A tryptophan in a helical stretch marks this site on a BsuPI domain-containing intracellular proteinase inhibitor from Pseudomonadota. The binder is a nanobody, and both chains are numbered sequentially. Every structure and binding outcome here is computed, not measured.

Target: MGKIYSTPLFFQVIIDRMNLHCYSILLAVGLLAGPARLLAESTVQVEFIPRTPDQMGAFYEARGFPTPMLDLLSKQCFITVRIHNTGQQTIWLDLDSWEFSSGGKPLRRFHRNHWKPIWKNMQIPMAKQSTFRWTLLPEKLDYQPQEVEGGNIILPRVSTPISLKARFATDSDQQGPVITYTNDTLQCAYDSPE

Starting nanobody: QVQLQESGGGLVQAGGSLRLSCAASGSISDSDLMGWYRQAPGKQREFVAISFWEIIRSAGSVKGRFTISRDNAKNTVYLQMNSLEPEDTAVYYCNVDPGSGEYWGQGTQVTVSA

Folding the sequences together gives this model.
Amino acid sequence: MGKIYSTPLFFQVIIDRMNLHCYSILLAVGLLAGPARLLAESTVQVEFIPRTPDQMGAFYEARGFPTPMLDLLSKQCFITVRIHNTGQQTIWLDLDSWEFSSGGKPLRRFHRNHWKPIWKNMQIPMAKQSTFRWTLLPEKLDYQPQEVEGGNIILPRVSTPISLKARFATDSDQQGPVITYTNDTLQCAYDSPE
Amino acid sequence: QVQLQESGGGLVQAGGSLRLSCAASGSISDSDLMGWYRQAPGKQREFVAISFWEIIRSAGSVKGRFTISRDNAKNTVYLQMNSLEPEDTAVYYCNVDPGSGEYWGQGTQVTVSA
Repeated sequence: MGKIYSTPLFFQVIIDRMNLHCYSILLAVGLLAGPARLLAESTVQVEFIPRTPDQMGAFYEARGFPTPMLDLLSKQCFITVRIHNTGQQTIWLDLDSWEFSSGGKPLRRFHRNHWKPIWKNMQIPMAKQSTFRWTLLPEKLDYQPQEVEGGNIILPRVSTPISLKARFATDSDQQGPVITYTNDTLQCAYDSPE
Repeated sequence: QVQLQESGGGLVQAGGSLRLSCAASGSISDSDLMGWYRQAPGKQREFVAISFWEIIRSAGSVKGRFTISRDNAKNTVYLQMNSLEPEDTAVYYCNVDPGSGEYWGQGTQVTVSA
């Protein structure tokens, strides 16, 4: 097994939930109210684990994916994402709000709906389409306090490091503060041929 | 060949809890795709929860109520089902995929009475 596997860096997102106006209010209240510092402890933990083409090929082949499906997927950059809401408030994932770039150029993540017409044109059985869909990180998902869910995201394969900015809303209407997580060292994983 | 044996099903009142177990005859690892599916009478088998590597994914209809877990030392997969509803009545199937093939249990009946 001569596969190259990039171990993900585990990053704890520190919430920048305050603008300058809020800092003035909290300074006045914080001297009188000790619980204000507890509100600043809200965090989300995001783990990114790049998977090699051989890892994803074996994973889906074991689920009976047909060769045309495996061949297409082997050309992509798979990153397994695990998200743990360690804070005290519900947060909302919306993958369309996440930004990706590589080599200073925008990198477009494949939306889960990108694949549906492709599988239809390949006449892929619905059972395999469904299995593929369930292994993807949902496009939108709420995370209650202490909740853990994850899944795969798929990017075009690039040879340069990937910069990403992950965002989580703190209300369902996305009108409140945003939790931002950044990772500038993500890389697509490569197999190590011998 | 891996053999799977589900247990823990039964009759339960709405709002109750059950824990399903699925014992595997072979070793299972974190990279194995493990899942629970269910089939109600007259319906197609549907996804309930899966686990692979560090990941848990749950169907929207059970998220927050059902939790998949595994104990690799015991070669066992669990489904903790809380706040059960009559609509959860189904045969529950365990699925384990060790990378060499796909294996299913025979199923365990869960019946939730109003």

That tryptophan is target W134. The binder's CDR2 lies between it and the strand carrying target E149 and G150, while CDR1 and CDR3 meet target R63. Each candidate is compared with the parent sequence, the best design so far.

Q: Before W53→E + I56→N + G99→D goes on an order sheet, does it hurt predicted binding?

A: Yes, severely, and no reliable pose emerges. In the parent, binder W53 rests on target R51, M56 and F59, and binder I56 pairs backbones with target G150. Charge may suit that largely greasy patch poorly, but no mutation is tested alone.

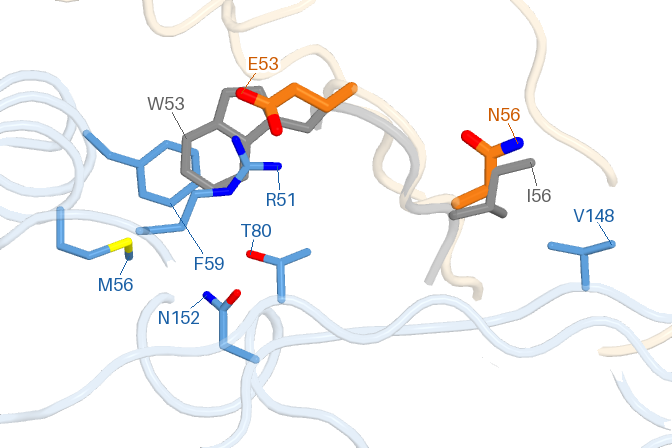
W53→E and I56→N near target R51, M56 and F59, with old side chains gray, new ones orange and target residues blue. In every panel, a dashed line is a polar contact in that particular model; the discussion ignores those that don't recur across predictions.

Q: Does I55→V + S58→I in CDR2 help or hurt?

A: It helps in the prediction, and both mutations are carried forward. The smaller V55 still touches target T80, R82 and G150. Binder I58 keeps the backbone hydrogen bond to target E149 and trades serine's side-chain bond for packing. Either mutation could be responsible.

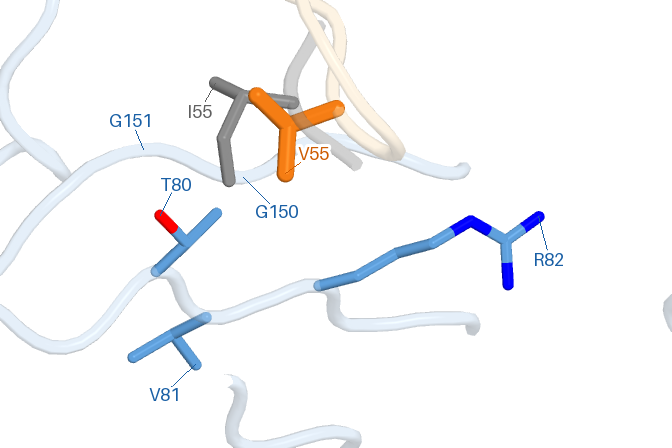
I55→V beside target T80, R82 and G150.

Q: True or false: F52→M + E54→W + I58→K makes a weaker binder.

A: True, it is predicted to be far weaker, with no trustworthy pose. The candidate gives up binder F52's ring against target F59 and T135, and binder E54's salt bridge to target R51. Both losses are plausible causes, though I58→K may contribute.

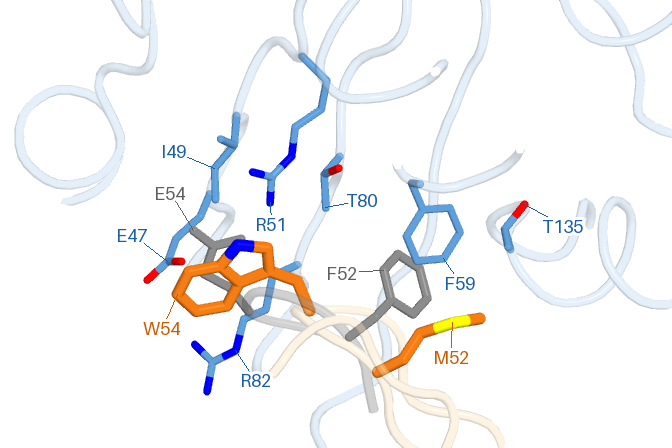
E54→W and F52→M near target R51, F59 and T135.

Q: Does I50→F + R57→Q in CDR2 cost us any binding?

A: Yes, much predicted binding is lost. Binder F50 only grazes target W134, where isoleucine packed. Binder Q57 still hydrogen-bonds to the backbone of target W134 and L136, but being neutral it cannot keep arginine's salt bridge to target E149.

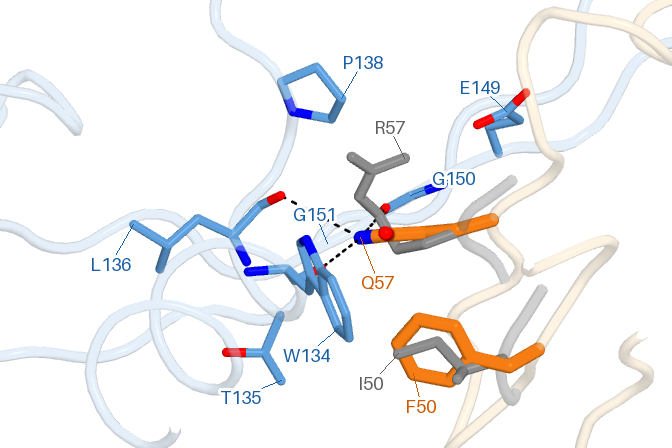
R57→Q and I50→F near target W134, L136 and E149.

Q: Would ordering I50→M + G99→E mean weaker binding?

A: No, the modelled effect is essentially neutral, and the parent stays. Binder M50, flexible and hydrophobic, packs against target W134 as isoleucine does. In CDR3, E99 merely brushes target K128.

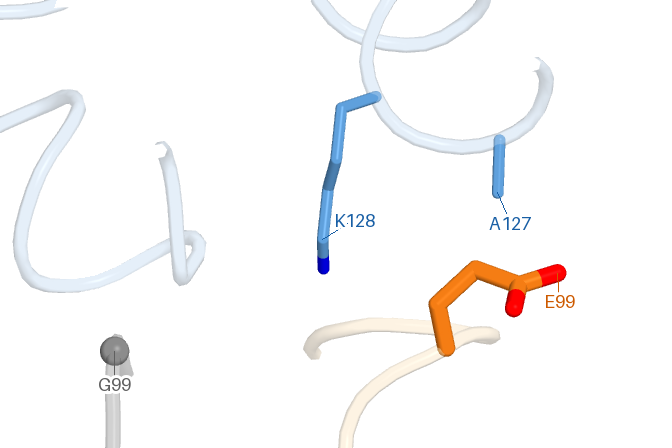
G99→E near target A127 and K128.

Q: Does I50→T help or hurt?

A: It hurts predicted binding. The shorter, more polar threonine loses steady contact with target W134. Binder V55 also leaves target T80 and R82, but that happened harmlessly in the previous candidate, so the lost tryptophan packing is the likelier cause.

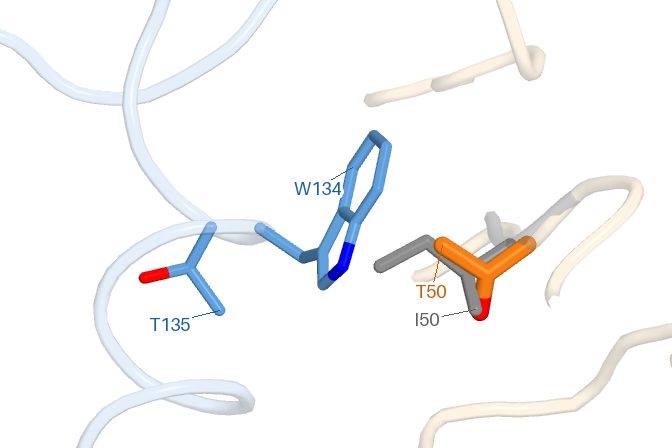
I50→T beside target W134 and T135.

Q: True or false: W53→L weakens binding.

A: True, the model makes it weaker. Binder L53 still touches target R51, M56 and F59, and adds a backbone hydrogen bond to R51. However, binder E54 loses its bond to target R82, and framework K63 swaps salt bridges from target D142 to E149. These shifts leave the cause unclear.

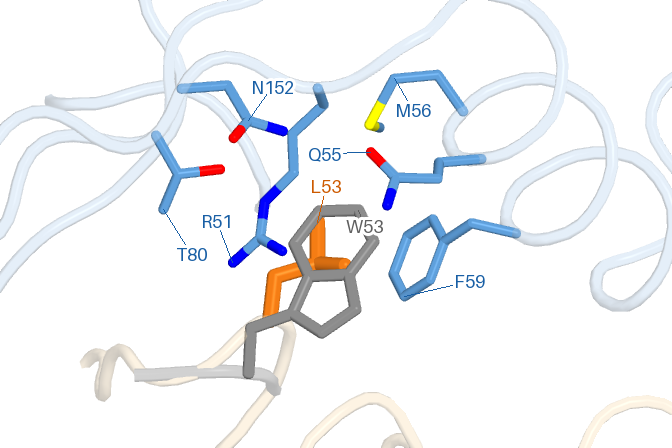
W53→L among target R51, M56 and F59.

Q: Is there a binding cost to G99→I?

A: No, predicted binding holds, and the parent is unchanged. Binder I99 gains a hydrogen bond to target A62, but between backbones, which suggests that the added side chain has little to do.

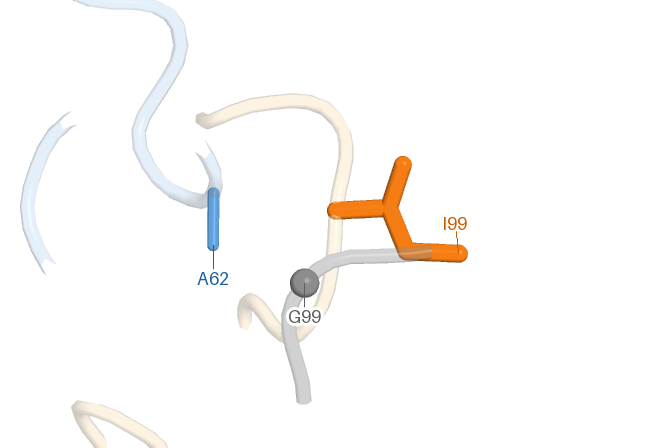
G99→I beside target A62.

Q: Before we order D97→G in CDR3, does it hurt binding?

A: No, it is predicted to help, and it joins the parent sequence. Binder D97 formed a salt bridge and a backbone hydrogen bond with target R63, whereas glycine only skims target A62 and R63. The contacts do not explain the gain, though glycine may let the loop relax.

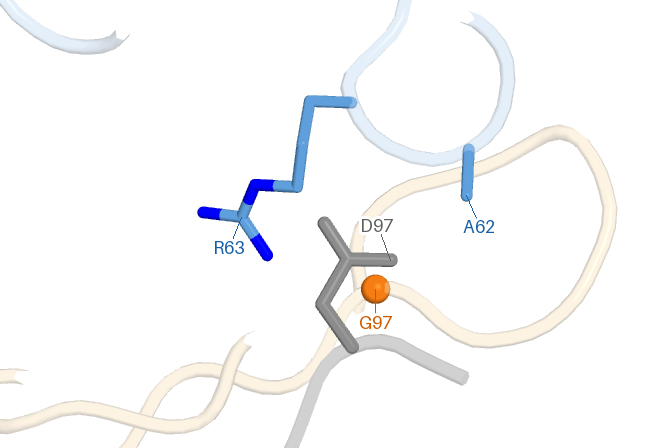
D97→G near target A62 and R63.

Q: Does I50→T + G97→L + E102→Y help or hurt?

A: It hurts greatly in the model. Binder T50 again loses target W134, and Y102 forfeits glutamate's salt bridge to target K128. Binder L97 packs against target R63, but its own effect is hidden among these losses.

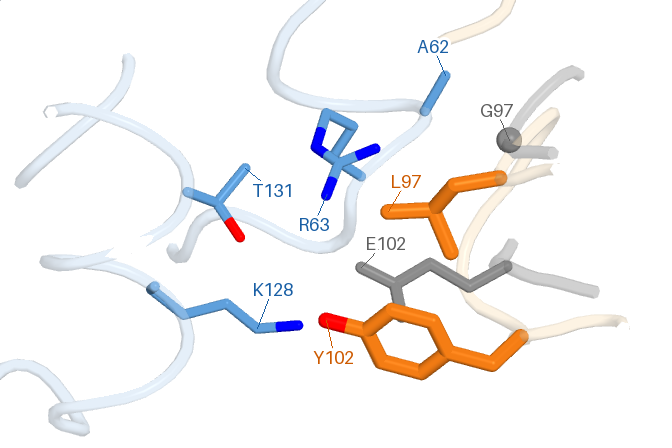
E102→Y and G97→L near target R63, K128 and T131.

Q: True or false: W53→L + S100→R + G101→R makes a weaker binder.

A: False, it is predicted to be stronger, and all three are carried forward. Binder L53 lies against target M56 and F59, R100 packs on target A58, and R101 makes only glancing contact. Binder D32 gains a salt bridge to target R63, and framework Y37 a hydrogen bond to target W134. Since W53→L alone hurt an earlier parent, its surroundings appear to matter.

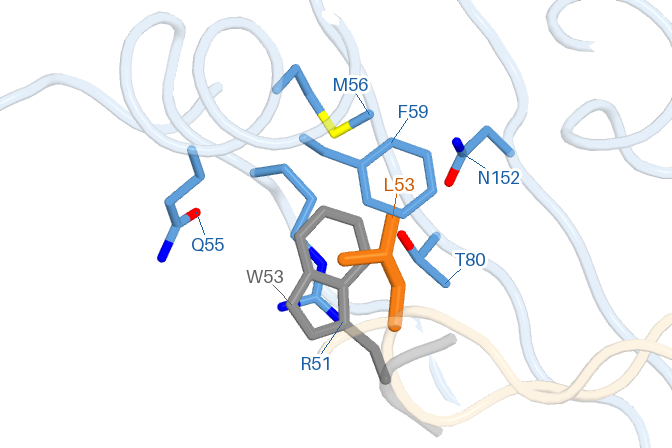
W53→L beside target R51, M56 and F59.

Q: Does L33→G in CDR1 cost us anything?

A: No, computed binding holds, and the parent keeps L33. Glycine gives up leucine's packing against target F59, R63 and W134, and binder D32 loses its salt bridge. New contacts may compensate, including a salt bridge from binder R100 to target D54.

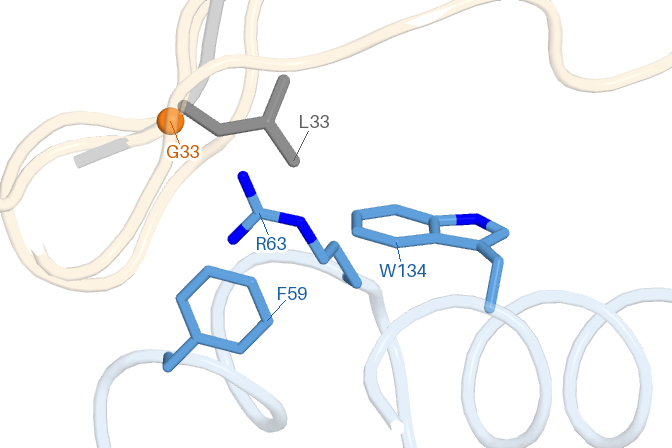
L33→G near target F59, R63 and W134.

Q: If we order F52→W + I58→L, should we expect binding to suffer?

A: Yes, the predicted loss is large and the pose shifts. Binder W52 keeps target F59 but leaves W134 and T135 for T80, while binder L58 retains the backbone bond to target E149. The larger ring may not fit, although it is not tested separately.

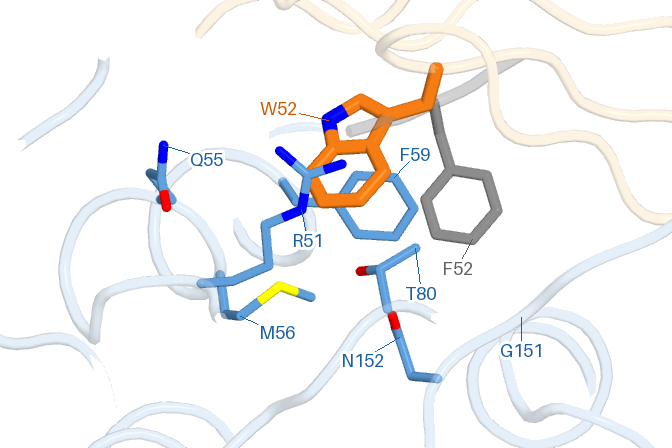
F52→W near target M56, F59 and T80.

Q: Does R100→G help or hurt?

A: It hurts, by the prediction. Arginine's long side chain packed against target A58, while glycine scarcely reaches target E61 and A62. Binder D32 loses its contacts too, but L33→G tolerated that, so R100 itself probably contributes.

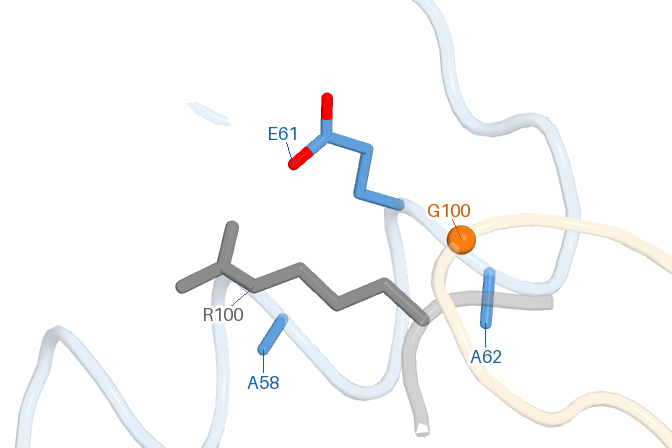
R100→G near target A58, E61 and A62.

Q: True or false: I50→T + F52→M + L53→S weakens binding.

A: True, predicted binding falls sharply and no dependable pose remains. These binder positions covered target W134, F59 and M56. Two become small and polar and one loses its ring, which probably strips away too much hydrophobic contact.

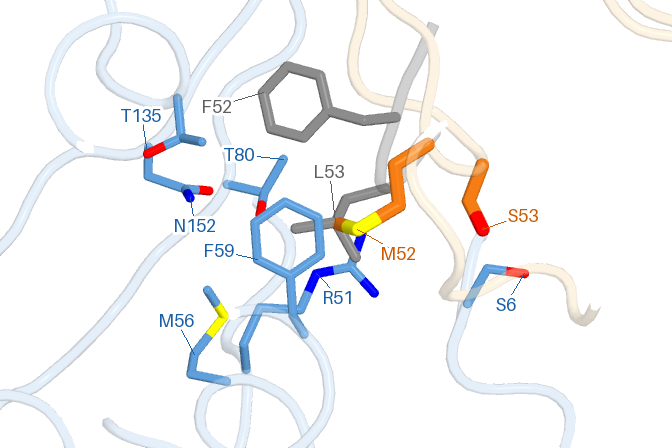
F52→M and L53→S near target M56, F59 and T135.

Q: Does I50→M + R57→L cost us binding?

A: Yes, the modelled loss is large, and the binder cannot be placed with confidence. M50 was tolerated earlier, so suspicion falls on L57. Its side chain can neither hydrogen-bond to the backbone of target W134 and L136 nor pair with target E149.

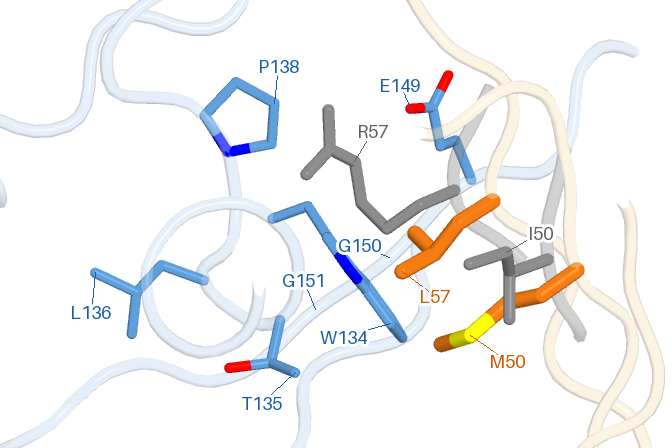
R57→L and I50→M near target W134, L136 and E149.

The best design carries W53→L + I55→V + S58→I + D97→G + S100→R + G101→R and is predicted to bind far better than the starting nanobody.

Final sequence: QVQLQESGGGLVQAGGSLRLSCAASGSISDSDLMGWYRQAPGKQREFVAISFLEVIRIAGSVKGRFTISRDNAKNTVYLQMNSLEPEDTAVYYCNVGPGRREYWGQGTQVTVSA

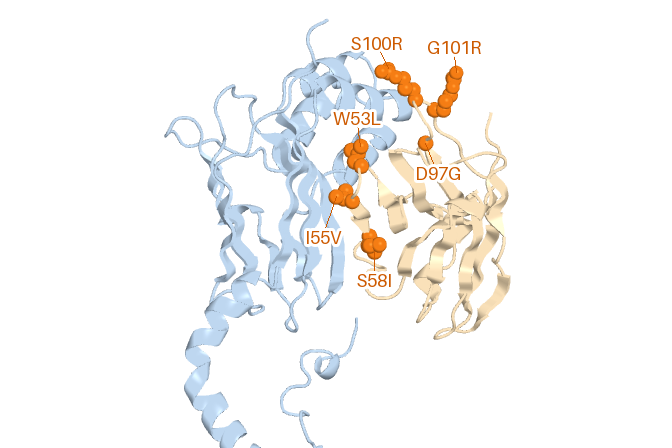
The final complex, with the target pale blue, the binder pale orange and side chains that differ from the start as orange spheres.

The predictions favor a hydrophobic CDR2 face over target W134, F59 and M56: isoleucine or methionine at binder position 50, phenylalanine at 52, and tryptophan or leucine at 53, with leucine succeeding only alongside the CDR3 changes. Around that face, the favored design pairs binder E54 with target R51, binder R57 with target E149 and nearby backbone, and framework K63 with target D142 and E147. Binder V55, I56 and I58 line the target strand at E149 and G150. In CDR3, the predictions prefer glycine to aspartate at 97 and arginine to glycine at 100, while binder positions 33 and 99 look tolerant.

They argue against threonine at binder position 50 and, less directly because other mutations came along, against replacing F52 or R57 or making position 53 polar.